Q: The target is the molybdopterin synthase sulfur carrier subunit from Piscirickettsiaceae: MSKVTVKLFASLMQYLPINSTKHHGFDYDITKNPTVGYLIDDLKLPRNVIHIVLLNGVYLDAETRDQKVLTDGDVLGFWPPVAGG

The starting nanobody, numbered sequentially along its chain, is: EVQLVESGGGVVQPGRSLRLSCAASGFTLSDDDMHWVRQAPGKGLEWIGNIDTEGDLDYNPSLKSLVTISRDDSTNTLYLQMNSLRAEDTAIYYCARENLGDDGGNYENATISWGKGTLVTVSS

A: Every structure and binding outcome here is a computed prediction rather than a measurement.

Q: The first candidate has tyrosine in place of Asp52 in the binder's CDR2 and glutamine in place of Glu108 in CDR3. Asp52 has no consistent target contact, and Glu108 only grazes target Ser11 and Gln14. What is the verdict?

A: Beneficial, by prediction, so this becomes the current lead. Tyr52 hydrogen-bonds to target Lys7 and rests against His23, while Gln108 remains peripheral. Binder Glu54 replaces Asp33 as a hydrogen-bond partner of target His23, and binder Asp56 gains a salt bridge to target Lys22. The tyrosine plausibly anchors CDR2, though the two mutations cannot be separated.

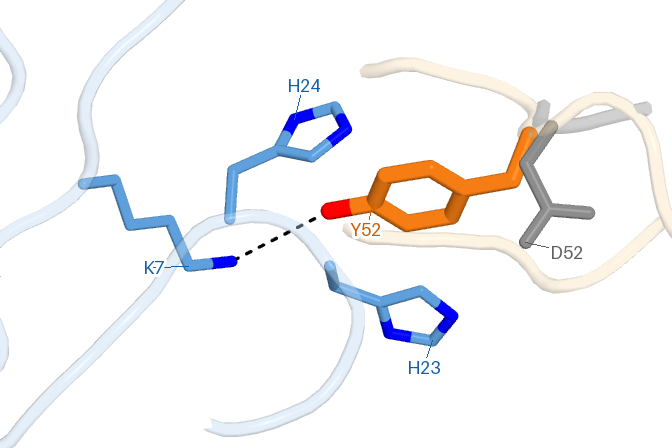
Tyrosine in place of Asp52 near target Lys7, His23 and His24, with the old side chain gray, the new one orange and target residues blue. In every panel, a dashed line is a polar contact in that particular model; some don't hold up in repeat predictions, and the text doesn't count them.

Q: Next come asparagine in place of Tyr52, which meets target Lys7 and His23, and leucine in place of Ser113, a CDR3 residue lying against target Ala83. Is that enhancing, neutral or detrimental?

A: Detrimental to predicted affinity. Asn52 still touches His23 but loses the Lys7 bond, and Leu113 only skims target Ala83 and Gly84. Binder Glu54 and Asp56 also lose their new interactions. Asparagine may be too short to stand in for tyrosine, but either mutation could be responsible.

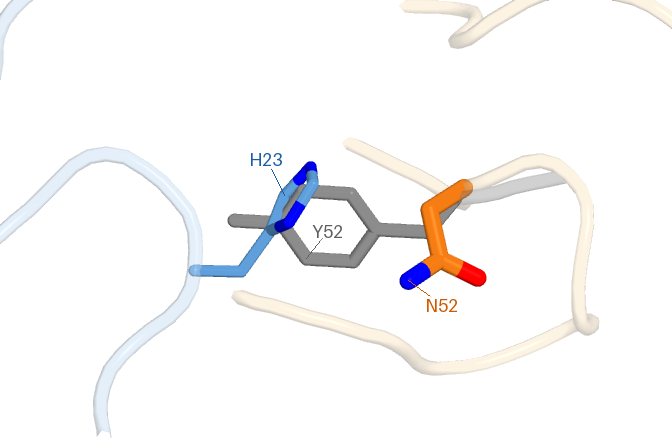
Asparagine in place of Tyr52 beside target His23, with the old binder overlaid on the new pose.

Q: Binder Glu54 hydrogen-bonds to target His23, and Ala110 in CDR3 sits against target Ala10. Should I expect a boost from aspartate in place of Glu54 with glycine in place of Ala110?

A: Yes, a boost is predicted, and both join the current lead. Asp54 forms a salt bridge with target Lys22, while Gly110 only brushes Ala10 and Ser11. The charge pairing may help, or glycine's flexible backbone may let CDR3 settle more comfortably.

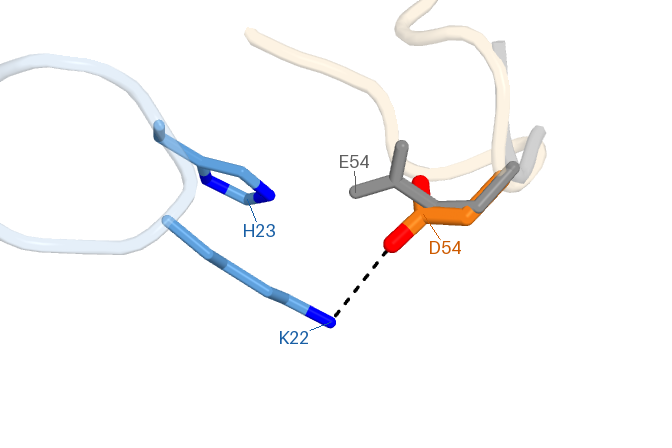
Aspartate in place of Glu54, with target Lys22 and His23.

Q: In CDR3, Thr111 grazes target Ala10, while Ile112 nestles among target Ala10, Trp79, Pro80 and Val82 and shares a backbone hydrogen bond with Ala83. What is expected from serine in place of Thr111 and valine in place of Ile112?

A: Binding is expected to diminish. Ser111 still grazes Ala10. Val112 keeps the backbone bond but no longer reaches Ala10, and binder Trp47 loses contact with target Trp79. Valine is one carbon smaller and may underfill this hydrophobic patch, although the serine could contribute.

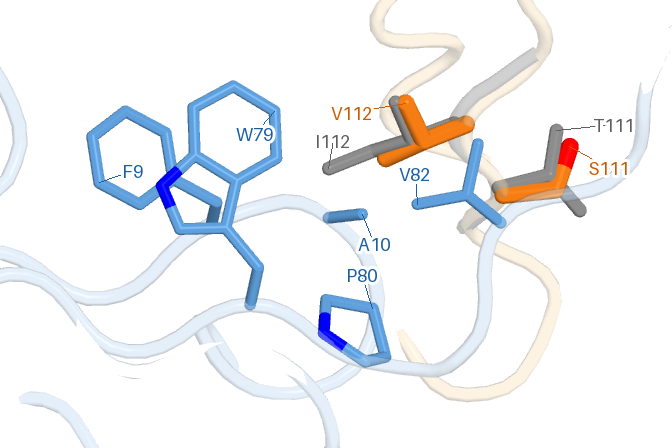
Valine in place of Ile112 and serine in place of Thr111, with target Phe9, Ala10, Trp79, Pro80 and Val82.

Q: Tyr52 meets target Lys7 and His23. Glu98 in CDR3 lies against target Phe9 and Ala10 and hydrogen-bonds to the Ala10 backbone. What is the verdict on aspartate in place of both Tyr52 and Glu98?

A: Strongly detrimental, by prediction. The binder has no reliable placement on the target, so there are no new contacts to interpret. Losing the ring at 52 and shortening the reach at 98 could remove two supports at once.

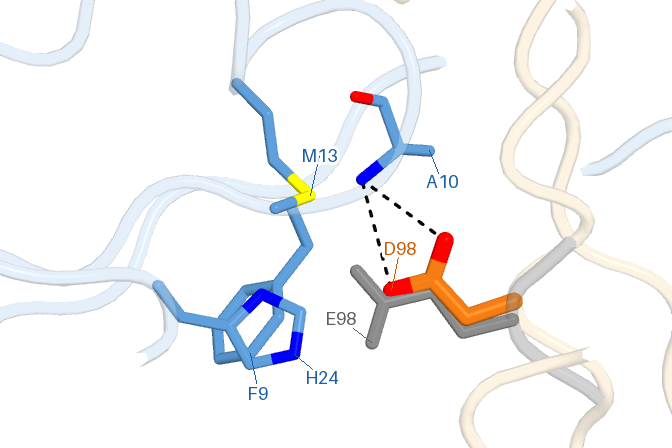
Aspartate in place of Glu98, with target Phe9, Ala10, Met13 and His24.

Q: How would you classify tyrosine in place of Leu100, a CDR3 residue that touches Met13 in a target helix?

A: As enhancing predicted affinity, so Tyr100 enters the current lead. It keeps the Met13 contact and also reaches target His24. This mutation stands alone and earns the credit, probably because the longer aromatic side chain can span both residues.

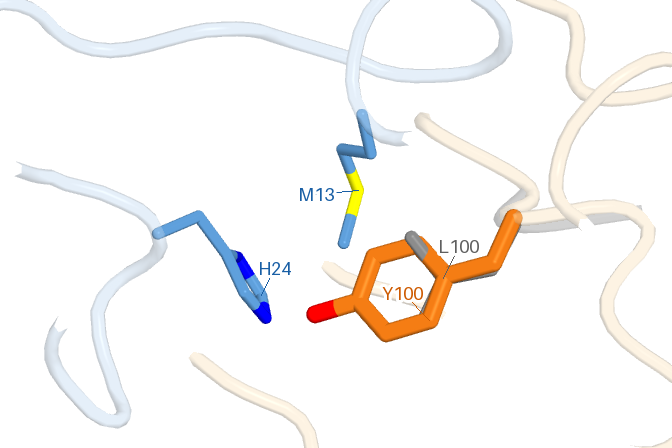
Tyrosine in place of Leu100, with target Met13 and His24.

Q: In this lead, Tyr52 rests on target His23 without the Lys7 bond, and Gly110 brushes target Ala10 and Ser11. Would aspartate in place of Tyr52 and alanine in place of Gly110 boost binding?

A: No, expect a steep decline. Ala110 makes fuller contact with Ala10 and Ser11, but Asp52 hardly reaches His23, and binder Asp56 loses its salt bridge to target Lys22 and its hydrogen bond to His23. This suggests that the ring supports neighboring CDR2 contacts, though alanine may carry its own cost.

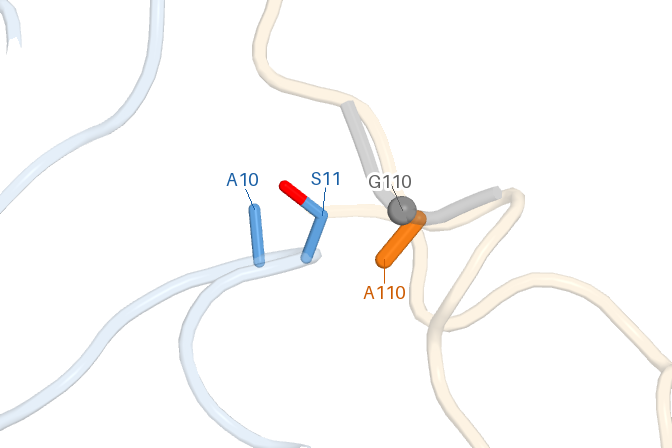
Alanine in place of Gly110, with target Ala10 and Ser11.

Q: His35 in CDR1 sits against target Phe9 and Trp79, and binder Asp54 now only grazes target Lys22. What outcome is expected for valine in place of His35 with tryptophan in place of Asp54?

A: Much weaker predicted binding, with no dependable bound arrangement. Valine may leave a gap beside the two aromatic rings, and tryptophan puts bulk where an acid faces a lysine, but both explanations are conjecture.

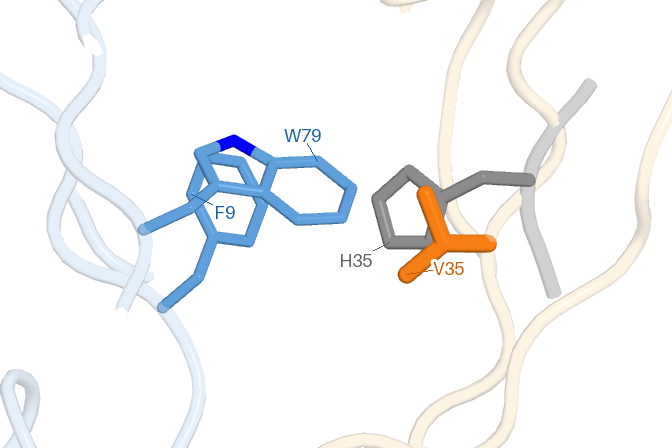
Valine in place of His35, with target Phe9 and Trp79.

Q: And the verdict on arginine in place of Asp54 alone, given that light contact with target Lys22?

A: Strongly detrimental in the prediction. Arg54 finds no lasting partner, and binder Asp56 loses its salt bridge to Lys22. New contacts with target His24 from binder Asp33, Tyr52 and Glu98 do not compensate. A positive charge probably repels the lysine, so even a position with little direct contact can matter.

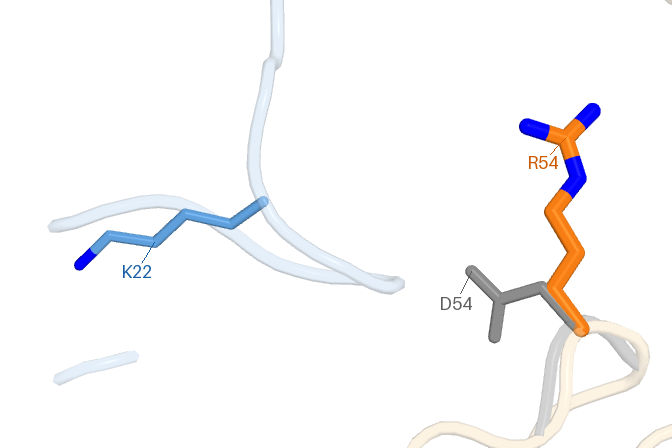
Arginine in place of Asp54, with target Lys22.

Q: Binder Asp56 pairs with target Lys22 and both touches and hydrogen-bonds to His23. Is glutamate in place of Asp56 enhancing, neutral or detrimental?

A: Neutral, as modelled, so the current lead keeps Asp56. Glu56 makes the same interactions, suggesting that the negative charge matters more here than the exact length.

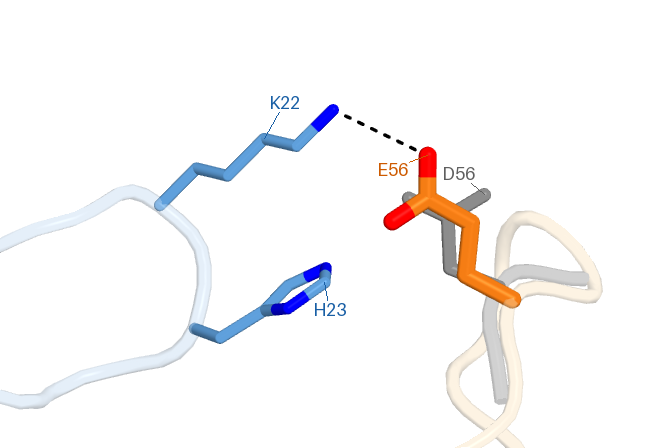
Glutamate in place of Asp56, with target Lys22 and His23.

Q: Tyr100 spans target Met13 and His24, while Gly110 skims Ala10 and Ser11. Should I expect a boost from leucine in place of Tyr100 and alanine in place of Gly110?

A: No, expect a decline. Leu100 keeps Met13 but gives up His24, and Ala110 settles against Ala10. Binder Lys116 also loses touch with target Gly85. Undoing the earlier tyrosine gain could be explanation enough, so alanine's share is uncertain.

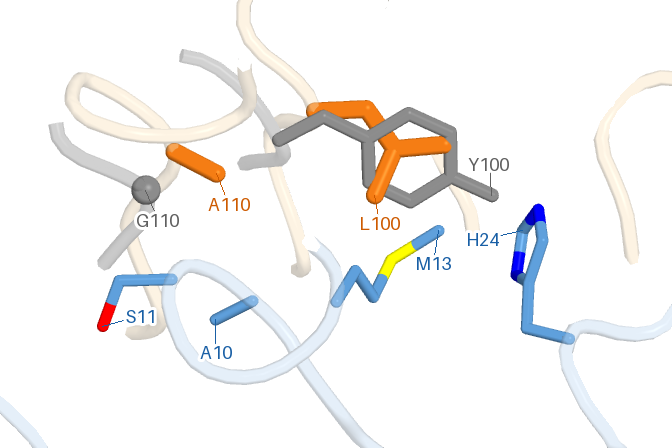
Leucine in place of Tyr100 and alanine in place of Gly110, with target Ala10, Ser11, Met13 and His24.

Q: What is expected from threonine in place of Gly110 and methionine in place of Ile112? The glycine lies lightly by target Ala10 and Ser11, and the isoleucine contacts Ala10, Trp79, Pro80 and Val82.

A: Binding is predicted to fall sharply. Thr110 lies against target Ala10 and Met13 and adds a backbone hydrogen bond with Ser11, while Met112 loses only Pro80. The contacts do not readily explain so large a drop. Threonine might strain the loop, or flexible methionine might fit less snugly.

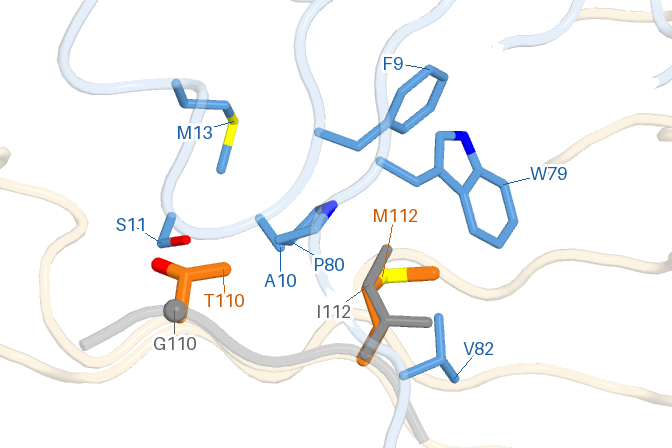
Methionine in place of Ile112 and threonine in place of Gly110, with target residues including Ala10, Ser11, Met13, Trp79 and Pro80.

Q: What is the verdict on glycine in place of Asn109, a CDR3 residue with no persistent target contact?

A: Neutral, by prediction, and Asn109 stays. Glycine finds no partner either, so this side chain probably contributes little to the interface.

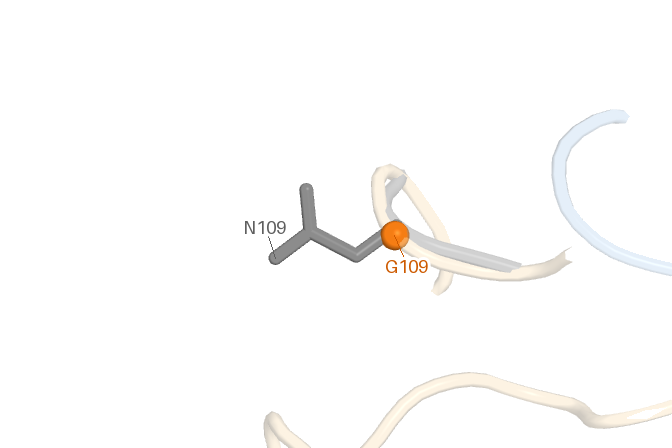
Glycine in place of Asn109, with no target residue near enough to draw.

Q: Tyr52 rests on target His23, and Gln108 grazes target Ser11 and Gln14. How would you classify aspartate in place of Tyr52 with glutamate in place of Gln108?

A: As highly detrimental to computed affinity. Glu108 grazes the same residues, but Asp52 scarcely meets His23. Binder Asp56 again loses its bonds to target Lys22 and His23, and binder Ser113 leaves target Ala83. The recurring CDR2 losses point toward position 52 without isolating it.

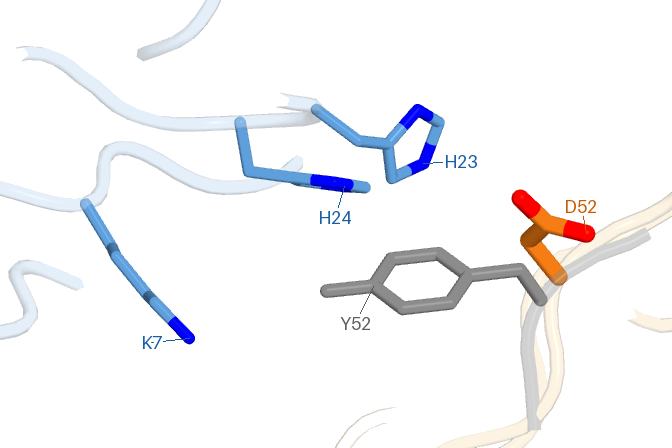
Aspartate in place of Tyr52, with target Lys7, His23 and His24.

Q: Binder Gly110 and Thr111 both brush target Ala10, and the glycine also brushes Ser11. Would tyrosine in place of Gly110 and tryptophan in place of Thr111 boost binding?

A: No, a large decline is predicted. Tyr110 contacts Ala10, while Trp111 only skims target Ala83. Binder Ser113 loses its Ala83 contact, and framework Trp114 loses its backbone hydrogen bonds to target Ala83 and Gly85. The added bulk probably pries this stretch away from the target's tail.

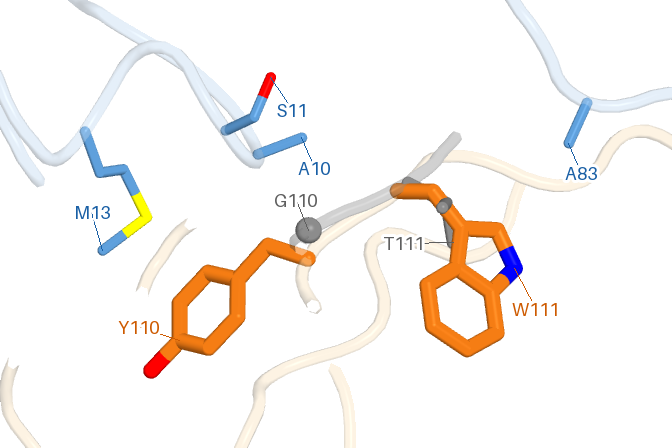
Tyrosine in place of Gly110 and tryptophan in place of Thr111, with target Ala10, Ser11, Met13 and Ala83.

Q: What outcome is expected for leucine in place of Tyr52, which lies on target His23, and phenylalanine in place of Ile112, which sits among target Ala10, Trp79, Pro80 and Val82?

A: Greatly diminished binding, as modelled. Leu52 only grazes target His23 and His24, and binder Asp56 loses its salt bridge and hydrogen bond. Phe112 keeps Trp79, Val82 and the backbone bond to target Ala83, but loses Ala10 and Pro80. Shape seems to matter beyond hydrophobicity, though the cost cannot be divided between the mutations.

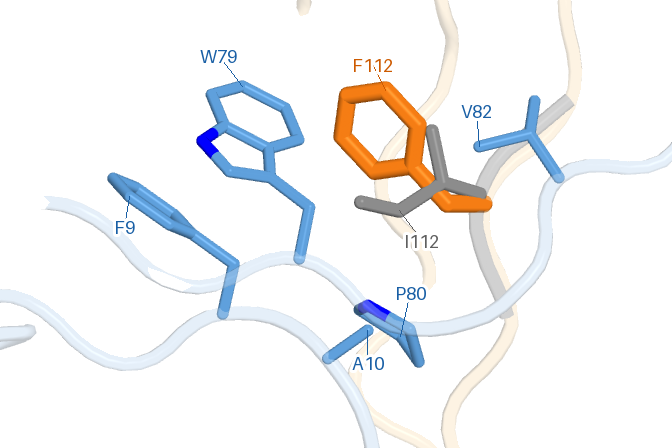
Phenylalanine in place of Ile112, with target Phe9, Ala10, Trp79, Pro80 and Val82.

Q: Which candidate is best overall?

A: The one carrying Tyr52, Asp54, Tyr100, Gln108 and Gly110. It is predicted to bind far better than the starting nanobody, with moderate confidence in the modelled interface.

Its sequence is: EVQLVESGGGVVQPGRSLRLSCAASGFTLSDDDMHWVRQAPGKGLEWIGNIYTDGDLDYNPSLKSLVTISRDDSTNTLYLQMNSLRAEDTAIYYCARENYGDDGGNYQNGTISWGKGTLVTVSS

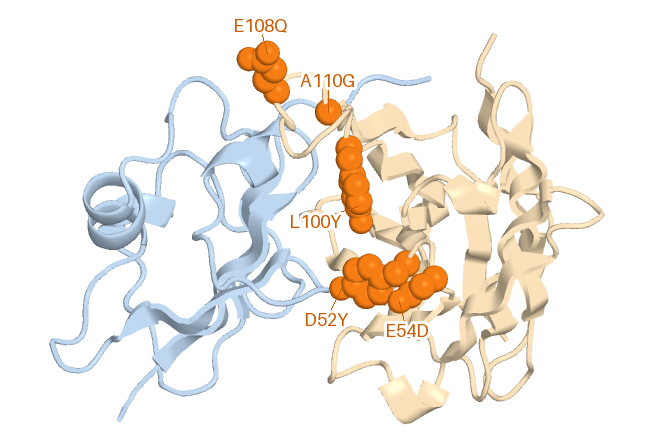
The whole final complex, with the target pale blue, the binder pale orange and side chains that differ from the start as orange spheres.

Q: What does this target want from a binder?

A: The predictions favor close cover of the hydrophobic surface around target Trp79, supplied by binder His35, Trp47 and Ile112. Candidates with valine, methionine or phenylalanine at 112 all fare worse, though each carries a second mutation. Framework Leu45, Trp47 and Trp114 add packing and backbone hydrogen bonds, but alternatives there are untested.

In CDR2, the predictions favor tyrosine at 52 against target His23 and acidic residues at 54 and 56 near target Lys22, with either acid serving at 56. Binder Asp58 pairs with target Lys7. In CDR3, the clearest preference is tyrosine at 100, spanning target Met13 and His24. Around it, the best candidate keeps Glu98 bonded to the target's Ala10 backbone, Tyr107 against target Met13 and Gln14, and glycine at 110.

The predictions argue against arginine at 54 and, from paired mutations only, against replacing Tyr52, shrinking His35 or Glu98, or adding bulk at 110 and 111. Several poorer candidates gain contacts, so a new contact is best judged alongside what its neighbors lose.